Substitutions in a minibinder against a dinitrogenase cofactor biosynthesis domain

The target is a dinitrogenase iron-molybdenum cofactor biosynthesis domain-containing protein from a Syntrophomonadaceae bacterium, possibly just one domain of it.

Target sequence: MKNIAICSSDDKPTAMVDGRFGRCPYFMVWNCDSSEFKSVENTGIDAAHGAGTGAAQVLLQNKVGAILTTRIGPKAFQVLNAAGIKVYQGQDDISVQELLEKYLNQQLQELKQPNN

Starting binder, 73 residues: DFFERQERLLRAIENSPRGREARGKLAEIKREVAEVREFVRRAGNSPRLLEEAENREADLTWRVVMLWADYAQ

Computed backbone of the complex, before any changes:
Amino acid sequence: MKNIAICSSDDKPTAMVDGRFGRCPYFMVWNCDSSEFKSVENTGIDAAHGAGTGAAQVLLQNKVGAILTTRIGPKAFQVLNAAGIKVYQGQDDISVQELLEKYLNQQLQELKQPNN
Amino acid sequence: DFFERQERLLRAIENSPRGREARGKLAEIKREVAEVREFVRRAGNSPRLLEEAENREADLTWRVVMLWADYAQ
Repeated sequence: MKNIAICSSDDKPTAMVDGRFGRCPYFMVWNCDSSEFKSVENTGIDAAHGAGTGAAQVLLQNKVGAILTTRIGPKAFQVLNAAGIKVYQGQDDISVQELLEKYLNQQLQELKQPNN
Repeated sequence: DFFERQERLLRAIENSPRGREARGKLAEIKREVAEVREFVRRAGNSPRLLEEAENREADLTWRVVMLWADYAQ
């Protein structure tokens, strides 16, 4: 799978996680092939079908196959699942870089249902 | 498999209570699925064409998922 997205409070990997899927201001997108981050603004916050579906569109446009988030509601989870994007349980009290490291070390649980 | 996922979602829309309302849009998207499948098949190992294939797959996924959200959710 291609890219990993992390809900972020700012546009740098040293930023704190903002685990509100759909409402975080940025996604930090990790390219597993190049081992580089890029920042992407969450332009989906104001989407007509709700913030969760707008965020999912942003992830698809950036070739994201997995998202690390702390909280995700039932509608957003259904949309991501339908799109083939896996969801992993994140936490808010660490940086984006730290959460990525936990994911890469297989320390995060994949969510099989919504948790908000 | 990417195309299996798209076809599963389209079947869910078709079998939904409002599936008849979606008949025209389903026909259009089914044609688009076939076009993307053919493009992917023809892309071979060309890096430029593979990148375009990925973009088309992303666009297709979004359109299928949004139709699913409108009719089958």

The site is mostly helical, with the target's nonpolar L60, V79, A82 and A83 among polar residues such as H49, Q57, K63 and Q78. The binder meets it with helices 1 and 3. All structures and binding effects here are computed predictions, not experimental findings. Each mutant is built on, and compared with, the best design so far, called the reference.

1. The first mutant combines G24E and T61N. G24, in helix 2, has no steady target contact, while T61, in helix 3, rests on target L60 and A83. Against the reference, it loses heavily on predicted affinity. No reliable pose emerges. Replacing glycine might strain the fold, but the two effects cannot be separated.

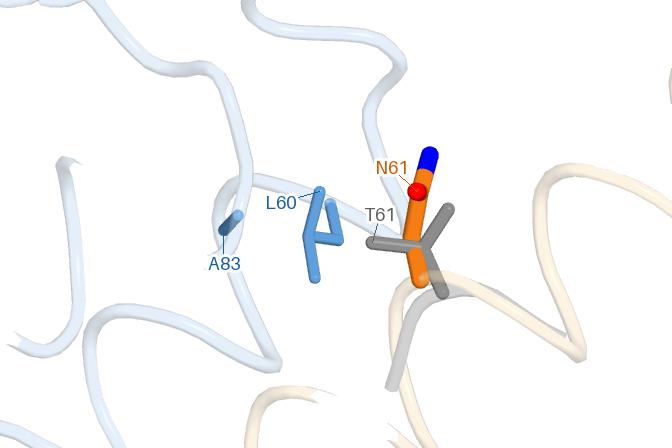
T61N near target L60 and A83, with the old side chain gray, the new one orange and target residues blue. Here and below, any dashes link polar atoms that lie close in one sampled model; the discussion ignores those that don't recur across predictions.

2. Next come R5N, W62L and W68S. R5, in helix 1, touches target G84. In helix 3, W62 covers target T53, Q57 and L60, and W68 covers target Q78 and A82. Should the binder carry all three, its affinity is expected to fall sharply. Its placement becomes uncertain, perhaps because so much contact surface disappears at once.

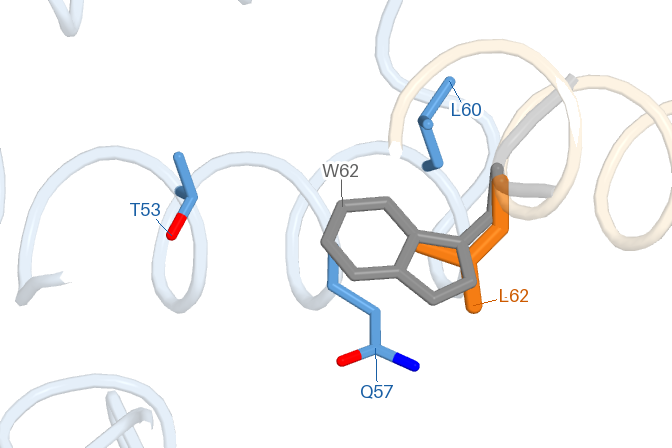
W62L, laid onto the earlier pose, with target T53, Q57 and L60.

3. R5V, T61L and V65M alter the residues facing target G84, L60/A83 and V79/A82/A83, respectively. Predicted affinity comes out far behind the reference. There is no trustworthy pose. All three replacements are greasy, but leucine and methionine may be too long for this close helix packing.

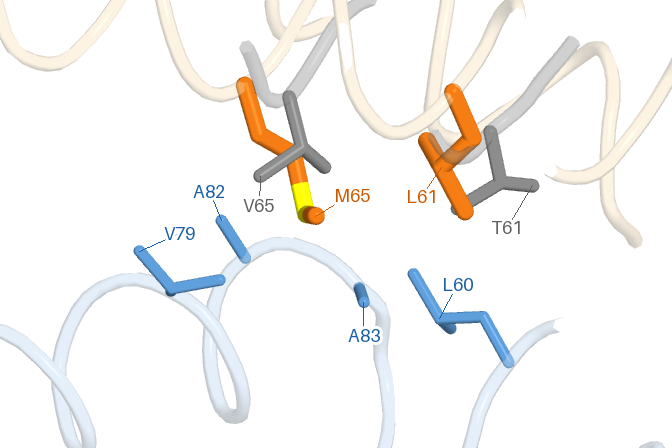
V65M and T61L with target L60, V79, A82 and A83.

4. T61L, again at the contact with target L60 and A83, is paired with D70E, at a helix 3 position with no steady partner. The computed effect is strongly affinity-lowering. The binder again has no settled placement. Sharing T61L with the previous mutant makes leucine a suspect, though it is not tested alone.

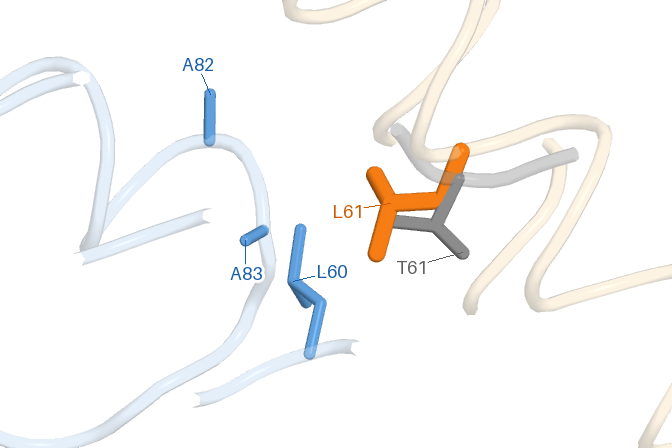
T61L beside target L60, A82 and A83.

5. This mutant carries R5W, E51A and E54Y. R5 lies against target G84. In helix 3, E51 has no regular partner and E54 forms a salt bridge with target K63. With these substitutions, predicted affinity drops steeply. The geometry is unresolved. Tyrosine cannot preserve the charge pair, and tryptophan may crowd the target backbone.

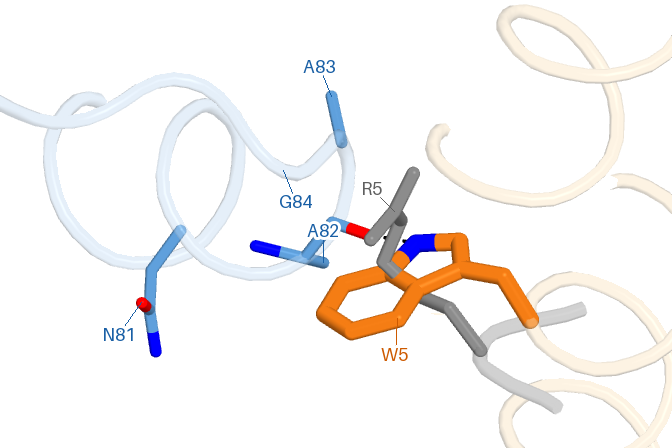
R5W with target N81, A82, A83 and G84.

6. T61F and W62Q change neighbours that share target L60, and D70L changes a residue with no lasting contact. Against the reference, the mutant loses by a wide margin on modelled affinity. No dependable complex results. Plausibly phenylalanine is too bulky at 61, or glutamine too polar to cover target L60.

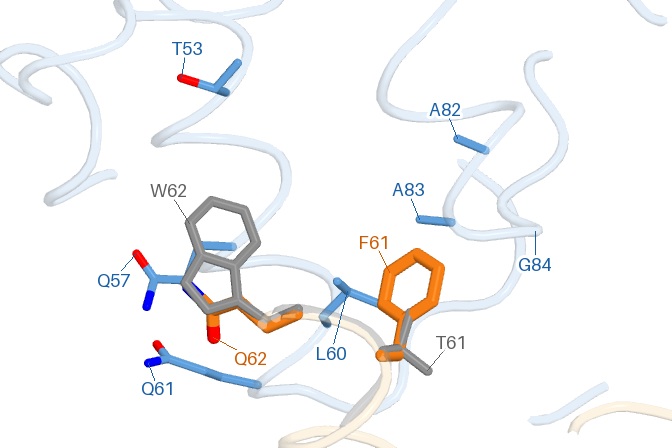
T61F and W62Q, laid onto the earlier pose, with target T53, Q57, L60, Q61 and A82 to G84.

7. Now take D59N, T61N and W62I. D59, in helix 3, has no steady contact, T61 meets target L60 and A83, and W62 spans target T53, Q57 and L60. With this set, affinity is predicted to rise greatly, and the mutant becomes the reference.

N61 hydrogen-bonds to the target's A83 backbone, I62 sits against target L60 and Q61, and N59 stays uninvolved. R5 gains a hydrogen bond to the target's A82 backbone and contact with A83, while V65 trades target A82 for L60. A compact isoleucine may let the helix settle where the asparagine amide can reach the backbone. No substitution earns sole credit, but T61N was also in mutant 1, so context evidently matters.

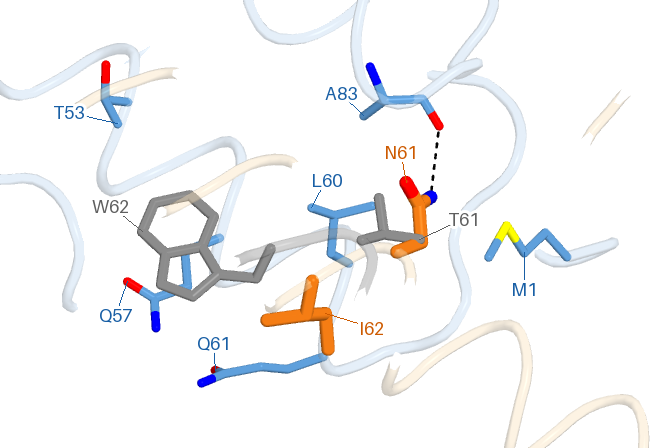
W62I and T61N with target M1, T53, Q57, L60, Q61 and A83.

8. A58Q and D70N both sit in helix 3. A58 has no steady partner, while D70, in the new reference, touches and hydrogen-bonds to target H49. Predicted affinity comes out well behind. Q58 gains a hydrogen bond to the target's L60 backbone and touches target K63, but N70 keeps only unbonded contact with target H49. Q73 picks up target K75, and R5 loses target A83. The carboxylate may be the better histidine partner, or position 58 may need to stay small.

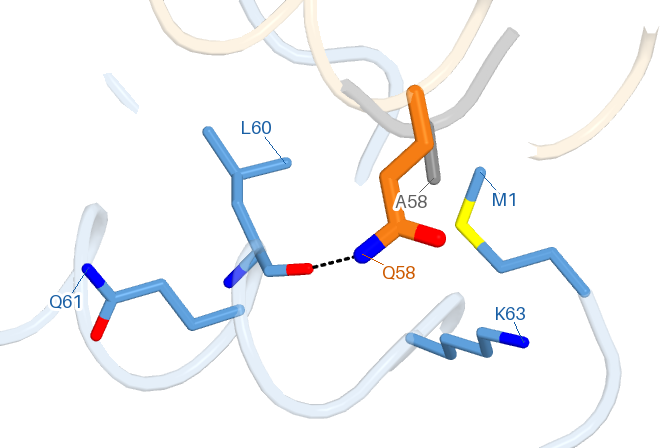
A58Q with target M1, L60, Q61 and K63.

9. L9A, I62F and W68Y affect three packing residues: L9, in helix 1, on target A82, I62 on target L60/Q61, and W68 on target Q78/V79/A82. The combination is predicted to be strongly affinity-lowering. No clear pose survives. Shrinking both 9 and 68 probably uncovers target A82, and a ring at 62 may fit less well than isoleucine.

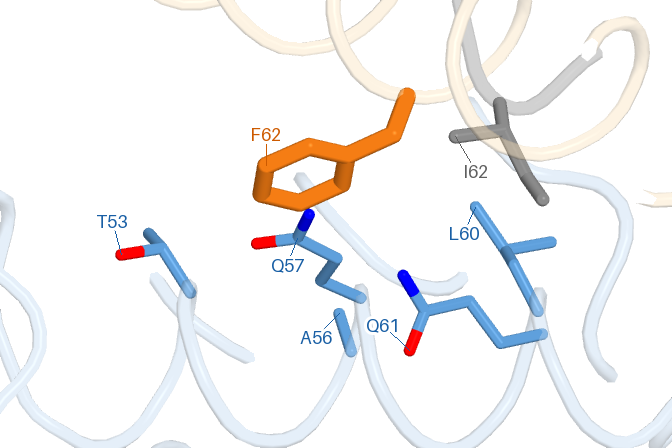
I62F with target T53, A56, Q57, L60 and Q61.

10. R5M and N61K replace two residues that hydrogen-bond to the target backbone, at A82 and A83 respectively. Modelled affinity falls a long way. K61 keeps the bond to target A83 and leans on target L60, whereas M5 only grazes target A82 to G84. Q73 also loses a bond to the target's K75 backbone. Methionine has no side-chain donor, so losing arginine is a likely contributor.

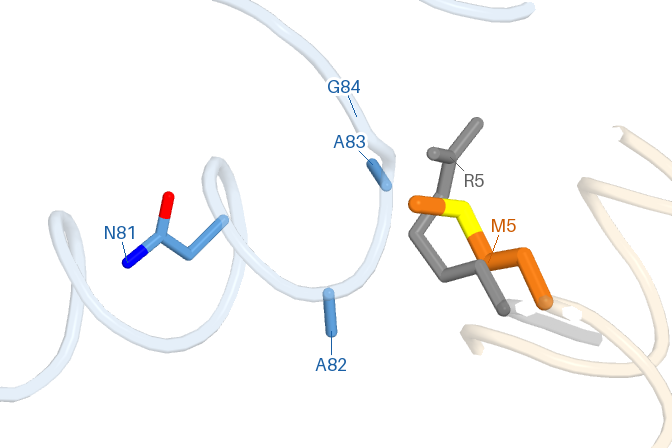
R5M with target N81, A82, A83 and G84.

11. V65I, W68M and A69M run along helix 3. V65 contacts target L60 and A83, W68 covers target Q78, V79 and A82, and A69 brushes target T53. Against the reference, this mutant loses badly on predicted affinity. It cannot be placed reliably. Methionine lacks the indole's flat face, and added bulk at 65 and 69 could push the helix away.

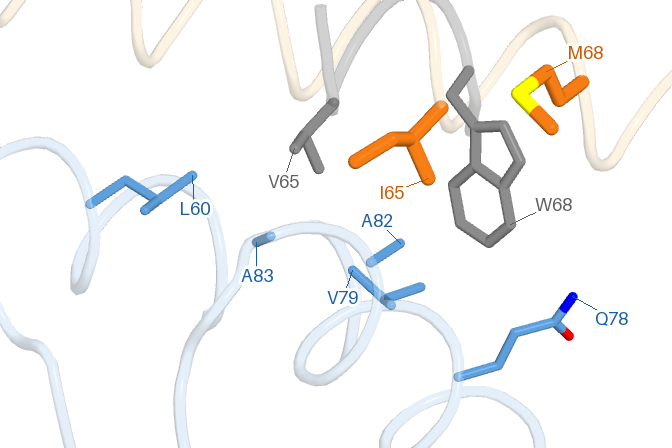
V65I and W68M with target L60, Q78, V79, A82 and A83.

12. I29V in helix 2 and R63N in helix 3 change residues with no steady target contact. Should the binder carry both, its affinity is expected to rise, and this becomes the reference. Neither new residue engages the target, and R5 loses its packing against target A83. The contacts do not explain the gain.

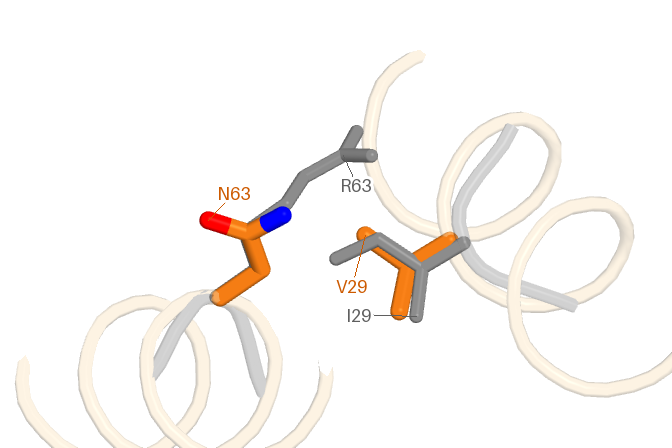
I29V and R63N, with no target residue close enough to draw.

13. L9M, N61L and I62A alter the contact with target A82, the bond to the target's A83 backbone, and the packing against target L60/Q61. Computed affinity comes out far behind. No convincing pose is found. Leucine's side chain cannot hydrogen-bond, and alanine probably leaves a gap over target L60.

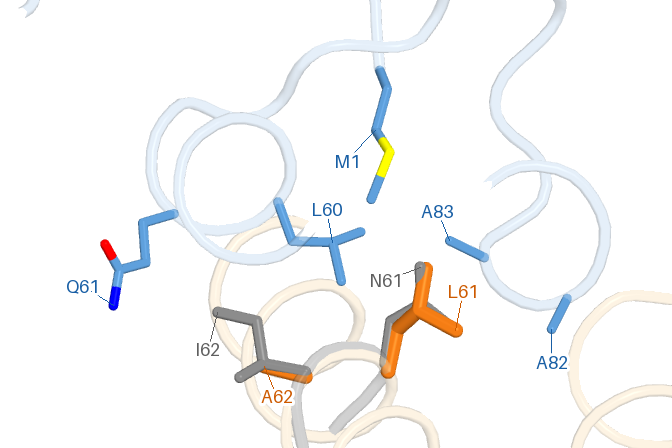
N61L and I62A, laid onto the earlier pose, with target M1, L60, Q61, A82 and A83.

14. In N61I, A69R and D70Q, the old residues bond to the target's A83 backbone, skim target T53 and bond to target H49, respectively. The prediction is strongly affinity-lowering. The binder adopts a different pose: I61 lies on target T53, Q57 and V79, R69 bonds to the target's A82 backbone and touches A83, and Q70 has no steady partner. Losing two polar anchors may be what lets it shift.

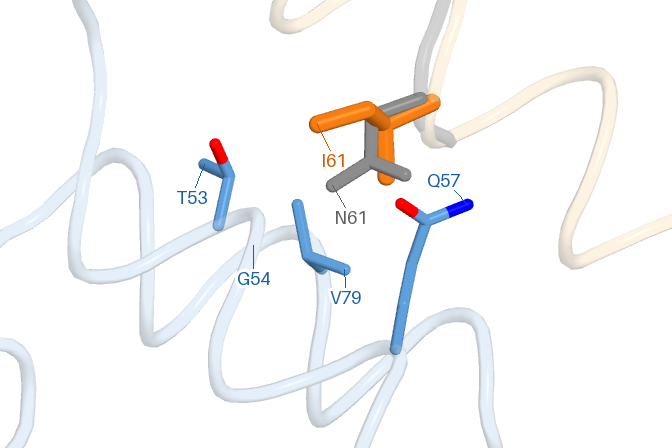
N61I, with the old binder laid onto the new pose, near target T53, G54, Q57 and V79.

15. Here the substitutions are V65L, A69G and Q73V. V65 rests on target L60 and A83, and A69 is barely within reach of target T53. The terminal Q73 lies along target K75, bonding to its backbone and to target Q78. Predicted affinity falls substantially. L65 moves onto target V79, A82 and A83, while G69 and V73 hold no contacts. N61 and I62 add target L60 and Q57, respectively, but this apparently cannot offset the lost bonds or glycine's weakening of the helix.

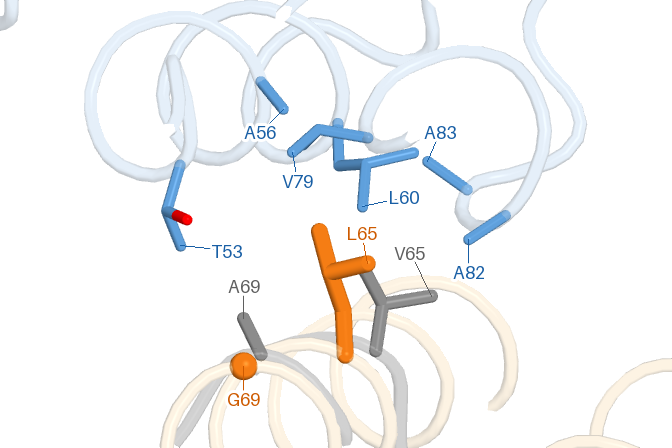
V65L and A69G with target T53, A56, L60, V79, A82 and A83.

16. A58K and Q73E replace a residue that grazes target K63 and one that bonds to target K75 and Q78. Against the reference, the pair loses heavily on computed affinity. K58 presses on target K63, E73 disengages, R5 leaves target G84, and N61 loses its backbone bond. The two lysines may repel, and glutamate lacks the amide donor of glutamine.

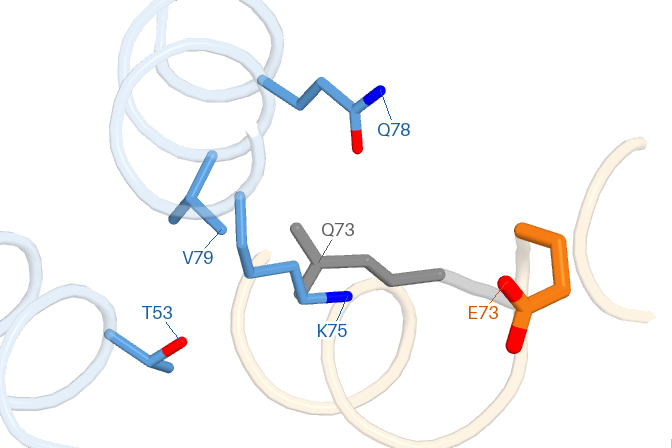
Q73E with target T53, K75, Q78 and V79.

17. R5A, A69L and Q73N change the arginine bonded to the target's A82/A83 backbone, the alanine near target T53, and the glutamine holding target K75/Q78. With all three, affinity is expected to fall considerably. L69 gains packing on target T53 and V79, but A5 loses contact, N73 hardly reaches its partners, and N61 loses its bond. Reach seems to matter, since asparagine keeps the amide but is one carbon shorter.

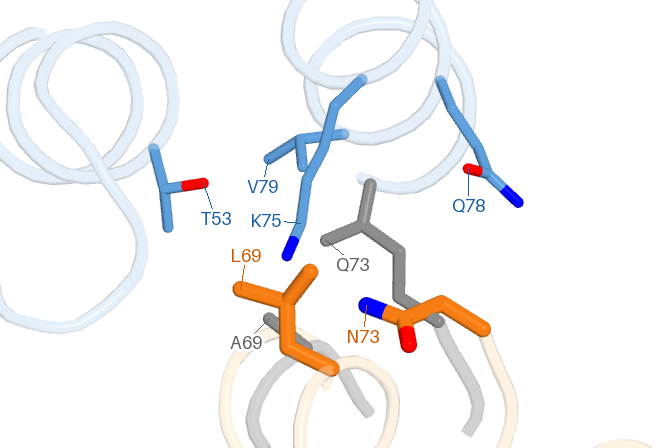
Q73N and A69L with target T53, K75, Q78 and V79.

The best design is mutant 12, which carries I29V, D59N, T61N, W62I and R63N. It is predicted to bind far better than the start, with a confidently modelled interface.

Final sequence: DFFERQERLLRAIENSPRGREARGKLAEVKREVAEVREFVRRAGNSPRLLEEAENREANLNINVVMLWADYAQ

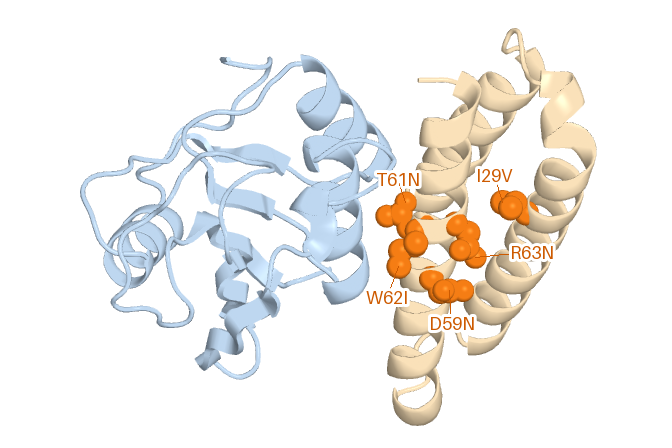
The final complex, target pale blue and binder pale orange, with side chains that differ from the start as orange spheres.

The predictions favor a compact nonpolar centre surrounded by hydrogen bonds. Binder I62 and V65 cover target L60, V65 also meets target A83, L9 touches target A82, and the broad W68 ring spans target Q78, V79 and A82. Around them, the favored residues are a long donor at 5 (arginine) and a short amide at 61 (asparagine) for the target's A82/A83 backbone, aspartate at 70 for target H49, and glutamine at 73 for target K75 and Q78. Binder N55 also bonds to target K63, and M66 touches target Q57.

The predictions disfavor large hydrophobics at 61, longer side chains at 58 and 65, a smaller residue at 68, and trading those hydrogen bonds for extra packing. Since every mutant combines substitutions, these single-position preferences remain inferences.